The target was Protein PRY1-like from Hydra vulgaris: MENVLLAHNNKRRMHQDTPDLVWDSKLAAEAKDWAIQIAKAGGLKHSSSSNYGENLYYQWSSAKIDEKNALEKAVESWYSEIKDYNLHTHKSSGTTGHFTQVVWKSSVKLGVGVTSVTQNGGYAVYVVGRYFPPGNYVGEYEKNVKPLK

The starting antibody Fv, numbered sequentially along each chain: VH: DVQLQESGPSLVKPSQTLSLTCSVTGDSITSSVWSWIRKFPGNRLEYMGYVFGNGGTWYNPSLKSRISITRDTSKNQYYLDLNSVTTEDTATYYCANYPFDYWGQGTLVTVSA VL: DIVLTQSPATLSVTPGNSVSLSCRASQSVDSNLHWYQQKSHESPRLLIKAVSQRYSGIPSRFSGSGSGTDFTLSINSVETEDFGMYFCQQDQGLTTTFGGGTKLEIK

The predicted pose of the binder on its target:
Amino acid sequence: MENVLLAHNNKRRMHQDTPDLVWDSKLAAEAKDWAIQIAKAGGLKHSSSSNYGENLYYQWSSAKIDEKNALEKAVESWYSEIKDYNLHTHKSSGTTGHFTQVVWKSSVKLGVGVTSVTQNGGYAVYVVGRYFPPGNYVGEYEKNVKPLK
Amino acid sequence: DVQLQESGPSLVKPSQTLSLTCSVTGDSITSSVWSWIRKFPGNRLEYMGYVFGNGGTWYNPSLKSRISITRDTSKNQYYLDLNSVTTEDTATYYCANYPFDYWGQGTLVTVSA
Amino acid sequence: DIVLTQSPATLSVTPGNSVSLSCRASQSVDSNLHWYQQKSHESPRLLIKAVSQRYSGIPSRFSGSGSGTDFTLSINSVETEDFGMYFCQQDQGLTTTFGGGTKLEIK
């Protein structure tokens, strides 16, 4: 779990004035409970609470998936949305909400949960990231999504 | 710089509603978590609850039936209402942001007949 | 609910000496433990966030350490301006509680 915190903070450190996140094991335990629920349901679904930010990731393979590697891939996948985000104008040319939450300046705490299941003749991993305070408030992107260093 | 300032009555009678205002300058209340905390005689601090960016709230269970925290984004203010007060609600009331690096100066509210 | 127990309740010290203040959590709060100073007739002032991160403008004589359930605020060479109340606070998950406080007073 500390590797996923480090992965977040490595990305955040690439941006100006963007403090490290701090781990919160209660957020992580609740995120894992949600990962288990959506794995049983067989698809990604956001929880109904608005008291935290939430990023979701799914990976399937015919071979067993190492959860540590899947957590790192989740962060890379979320952050990769930067390609569709203009850091100067704060306009998006696609889905960028995972990226902006990863680097959201005012978010302080991180909890990530992961579960592995057999599914569709292979192995699946569901990852749930939770952030407090939540990010992605309309009108607050310039303040919270800072330029690269 | 962010500044918070409490305002409201200093004296409230038992069974009445205590109503306080927090005025915020230097930041918008739509983008963070805005809290009420009180300090009792004897220096015990109690976290009462918060309101945040989408209007969601959380209340300390010990107060849940009596407390309401609301906001007015056009005035950049948020509010505390505490119903059915008793003398045990006598305290200094603070507003504060998250992560608690900015606090108001505090307002003493005495509940007395 | 997570209970924070601060000890001692009162600590008498001669200026120039060093002190350590204890905060114990009833269950792990990871690094989500913060320290505040409150002088008479003032609002609380954030000193240390996330166990050991000194807040901007806080003198280097203040430091924090610990993890999980046991946390310490250290003041190296106490100055006369340091007397007052000290509180720990945790914000694990979505909730917040405060410790009972330690009063630092002149010996």

All structures and binding changes were computed rather than measured, and reflect how a structure prediction rated each variant's interface.

## Trial 1: heavy-chain T30F

Heavy-chain T30F left predicted affinity about level with the starting design, which remained the reference. In CDR-H1, threonine had only grazed target Y137 and E140. Phenylalanine settled against Y137, as did neighbouring heavy-chain S31, but the added contact brought no evident benefit.

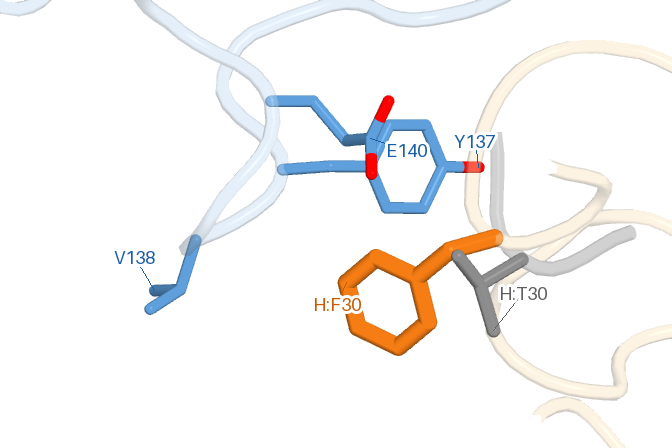
Heavy-chain T30F near target Y137 and E140, with the old side chain gray, the new one orange and target residues blue. These views use one predicted model apiece and draw its polar contacts as dashes; the discussion ignores those that don't recur across predictions.

## Trial 2: heavy-chain Y98F

With heavy-chain Y98F, predicted affinity fell. Either ring in this CDR-H3 position lay against target V108, F132 and P133, but the variant lost the salt bridge from light-chain D91 to target K109. The tyrosine hydroxyl may have suited the partly polar surroundings, although it made no identified hydrogen bond to the target.

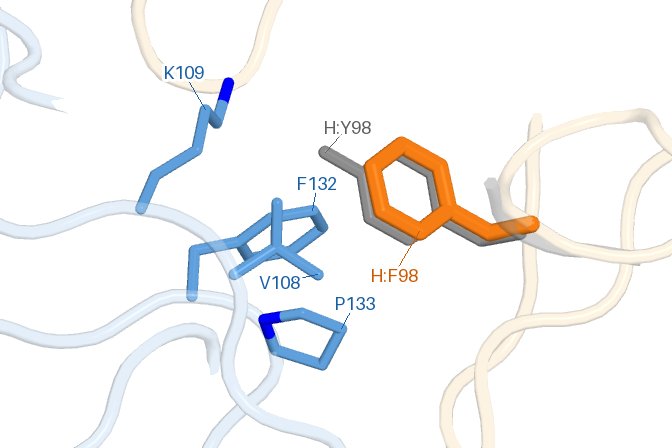
Heavy-chain Y98F among target V108, K109, F132 and P133.

## Trial 3: light-chain A50N

Light-chain A50N came out ahead in the prediction and became the reference. Alanine and asparagine alike only brushed target V22 from CDR-L2, and light-chain D91 lost its salt bridge to target K109. The contacts did not explain the gain.

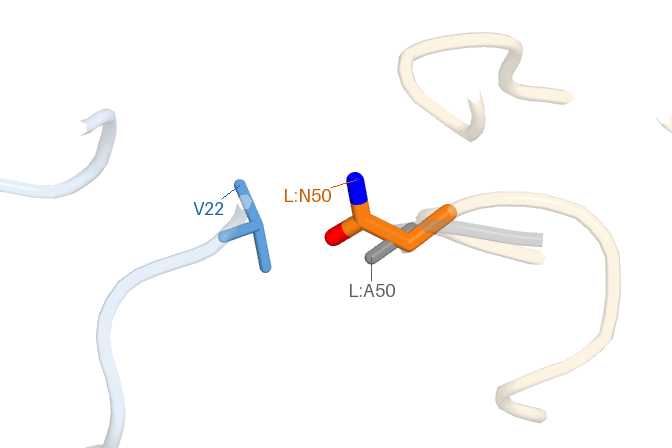
Light-chain A50N beside target V22.

## Trial 4: heavy-chain S32N

Predicted affinity hardly moved with heavy-chain S32N, which was not kept. The CDR-H1 serine had skimmed target P133 and Y137, while asparagine found no lasting contact. There was apparently little to lose here.

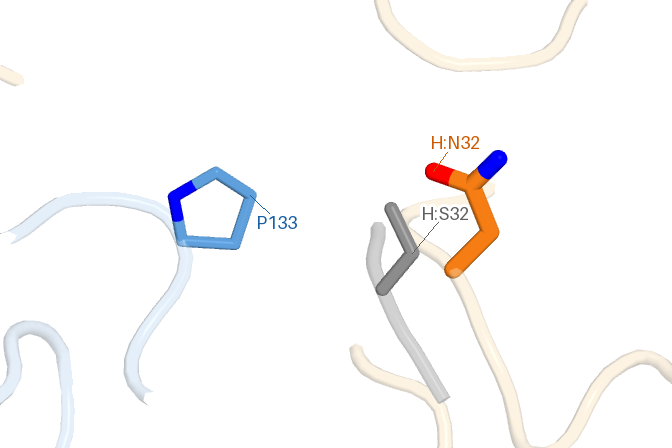
Heavy-chain S32N near target P133.

## Trial 5: light-chain D30F

The light-chain D30F variant was predicted to bind more weakly. The CDR-L1 aspartate had hydrogen-bonded to both the backbone and side chain of target S25, despite lying near the like charge of target D24. Phenylalanine still rested on S25, and the salt bridge from light-chain D91 to target K109 returned, but the hydrogen bonds were gone. They were probably worth more than relief from the repulsion.

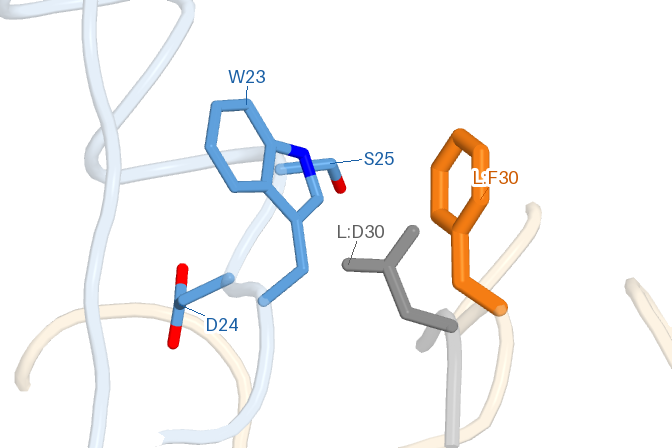
Light-chain D30F alongside target W23, D24 and S25.

## Trial 6: heavy-chain T30H + light-chain G93E

Predicted affinity fell sharply with heavy-chain T30H + light-chain G93E. In the reference, the threonine hydrogen-bonded to target E140, and the CDR-L3 glycine bonded through its backbone to target D24 and K109. The variant could not be placed reliably. Glutamate may have crowded that close approach and repelled D24, but neither mutation was tested alone.

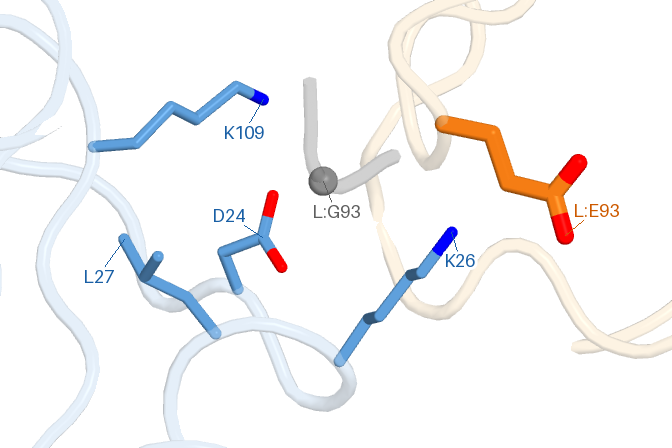
Light-chain G93E with target D24, K26, L27 and K109.

## Trial 7: heavy-chain Y98R

Heavy-chain Y98R came out far behind in the prediction. Tyrosine had covered target V108, F132 and P133, whereas arginine gave no dependable model of the complex. A flexible, positively charged side chain was presumably a poor match for this hydrophobic patch beside target K109.

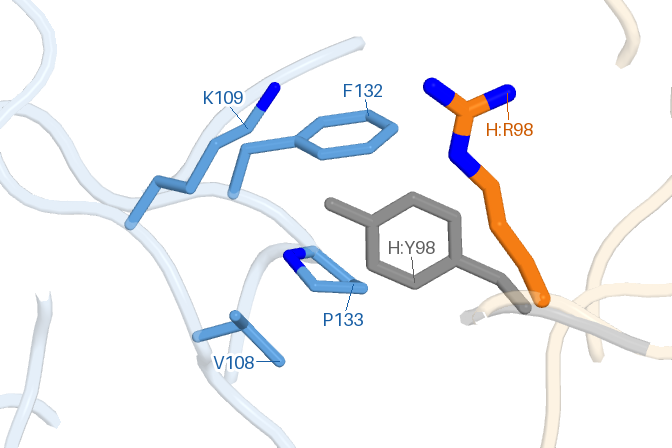
Heavy-chain Y98R, laid onto the earlier design's pose, with target V108, K109, F132 and P133.

## Trial 8: light-chain Q92K

Light-chain Q92K decreased predicted affinity. Lysine preserved glutamine's hydrogen bond to target S25 and its contact with target K26. Nearby, target K109 lost its bond to the light-chain G93 backbone, while gaining a hydrogen bond with light-chain N32 and a salt bridge with light-chain D91. The cost may have come from this rearrangement or from placing a positive charge against K26.

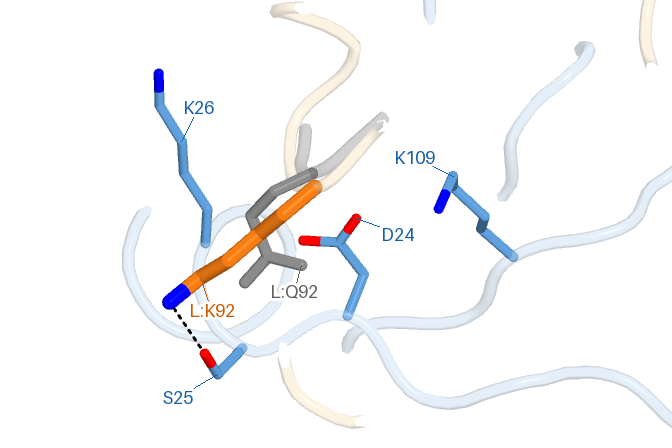
Light-chain Q92K near target S25, K26 and K109.

## Trial 9: heavy-chain N54G + Y98F

The pair heavy-chain N54G + Y98F came out behind in the prediction. Glycine gave up most of the CDR-H2 asparagine's contact with target Y137, while phenylalanine kept the ring contacts with target V108, F132 and P133. Light-chain D91 regained its packing and salt bridge with target K109, so that bridge was a poor guide to outcome. Because Y98F had already been unfavorable alone, the effect of N54G remained uncertain.

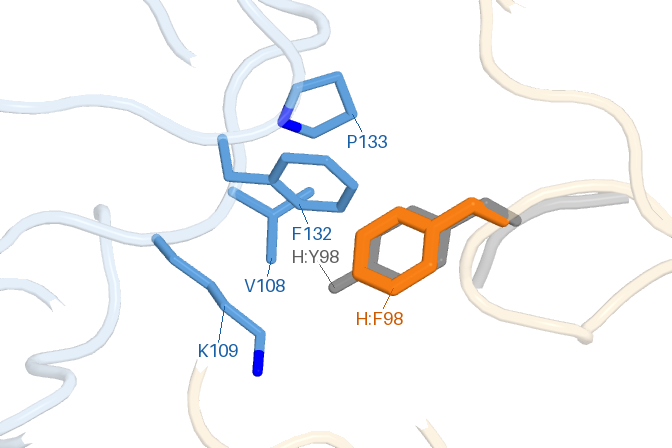
Heavy-chain Y98F against target V108, F132 and P133.

## Trial 10: heavy-chain F52L + light-chain N32L

Predicted affinity rose with heavy-chain F52L + light-chain N32L, and both mutations entered the reference. In CDR-H2, leucine retained phenylalanine's contacts with target N51, F132 and P134. In CDR-L1, leucine traded asparagine's hydrogen bond to the target W23 backbone for packing against target V22, D24 and K109.

Light-chain D30 and L94 also came to rest on target D24 and Y52, respectively, and light-chain D91 formed its salt bridge with target K109. A closer light-chain fit plausibly contributed, though the gain could not be assigned to either mutation.

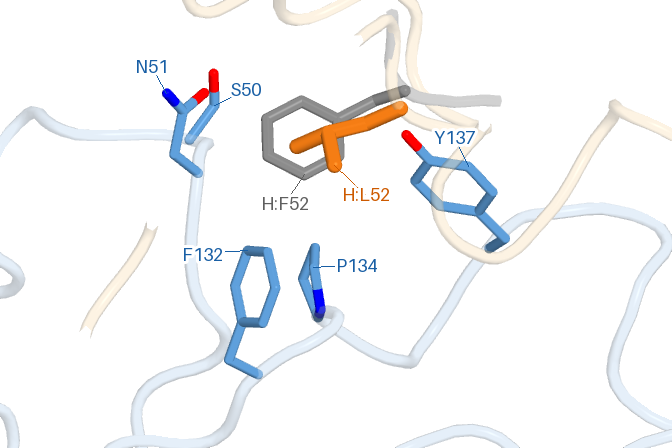
Heavy-chain F52L among target N51, F132 and P134.

## Trial 11: heavy-chain T30F

On the new reference, heavy-chain T30F left predicted affinity essentially unchanged and was not retained. Threonine's hydrogen bond to target E140 gave way to ring packing against the same residue, apparently an even exchange.

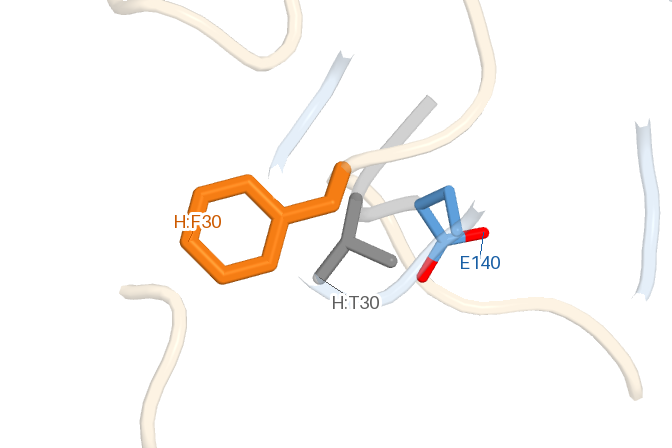
Heavy-chain T30F beside target E140.

## Trial 12: heavy-chain D27S

Heavy-chain D27S finished about level in the prediction, and the reference stood. Serine in CDR-H1 scarcely reached target K143, with which aspartate had formed a salt bridge, and heavy-chain S31 lost its hydrogen bond to that lysine. These links seemed to contribute little, as often happens where water competes for charged groups.

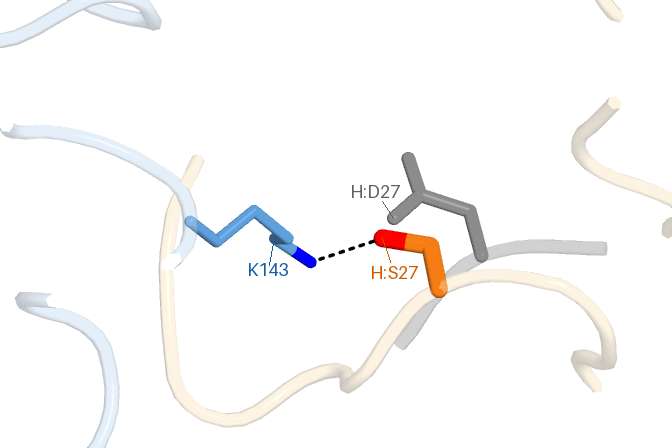
Heavy-chain D27S near target K143.

## Trial 13: heavy-chain W58I

The heavy-chain W58I variant was predicted to bind more tightly and became the reference. The CDR-H2 tryptophan had made no persistent target contact, whereas isoleucine nestled against target N51 and F132. The smaller, branched side chain probably fitted this surface well enough to outweigh the packing lost between heavy-chain S31 and target E140, and between heavy-chain V33 and target F132.

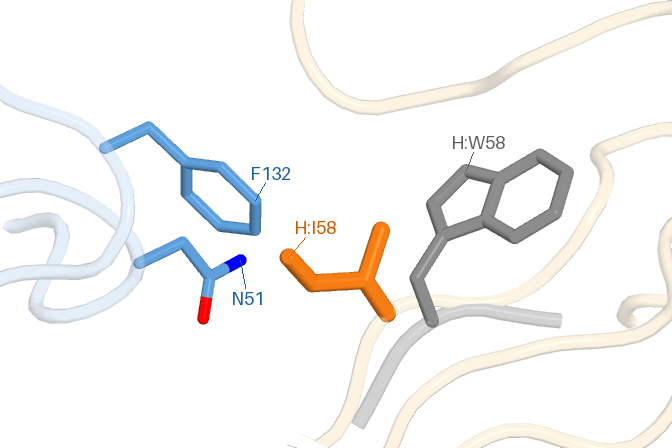
Heavy-chain W58I with target N51 and F132.

## Trial 14: light-chain L32F

Predicted affinity decreased with light-chain L32F, so leucine stayed. Phenylalanine kept the contacts with target V22, D24 and K109 and added target W23. However, heavy-chain Y98 no longer lay against target V108, nor light-chain D91 against K109. The larger ring may have gained its contact by displacing its neighbours.

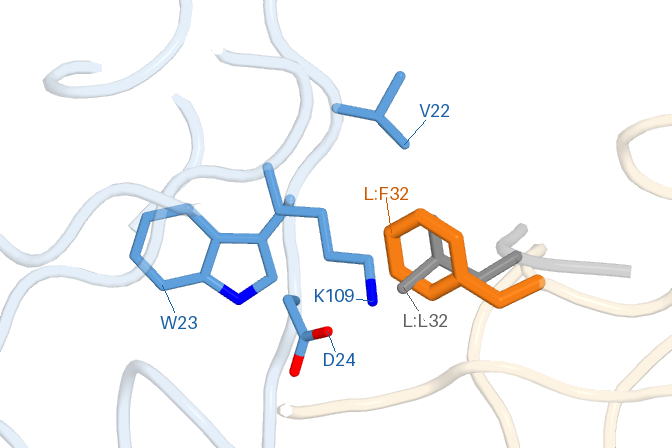
Light-chain L32F among target V22, W23, D24 and K109.

## The final design

The best design, from trial 13, carried heavy-chain F52L + W58I and light-chain N32L + A50N. It was predicted to bind far more tightly than the starting antibody, with a confidently modelled interface.

Its sequence: VH: DVQLQESGPSLVKPSQTLSLTCSVTGDSITSSVWSWIRKFPGNRLEYMGYVLGNGGTIYNPSLKSRISITRDTSKNQYYLDLNSVTTEDTATYYCANYPFDYWGQGTLVTVSA VL: DIVLTQSPATLSVTPGNSVSLSCRASQSVDSLLHWYQQKSHESPRLLIKNVSQRYSGIPSRFSGSGSGTDFTLSINSVETEDFGMYFCQQDQGLTTTFGGGTKLEIK

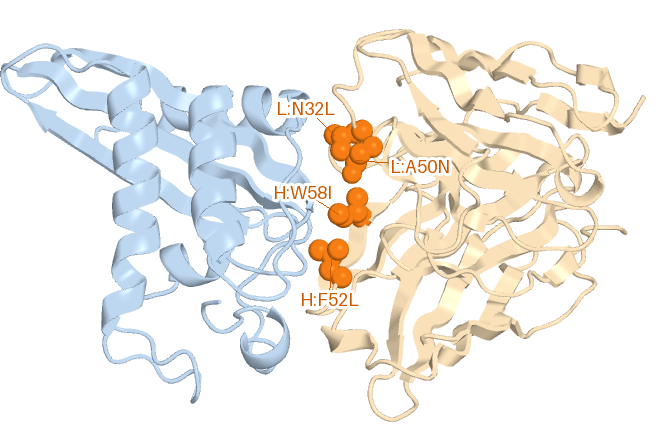
The final complex, with the target pale blue, the binder pale orange and side chains that differ from the start as orange spheres.

## What the predictions favored

Around target V108, F132, P133 and P134, the predictions favored well-fitted hydrophobic side chains: tyrosine at heavy-chain 98, isoleucine at heavy-chain 58 and, as part of a paired change, leucine at heavy-chain 52. Against target V22 to K26 and K109, they favored a light chain combining leucine at 32 with the hydrogen bonds of D30, Q92 and the G93 backbone. Asparagine at light-chain 50 helped for no visible reason, while the changes tried singly in CDR-H1 made little difference.

The changes to avoid were phenylalanine at light-chain 30 or 32, lysine at light-chain 92, and phenylalanine or especially arginine at heavy-chain 98. Glutamate at light-chain 93 was also suspect, though it was tested only in combination.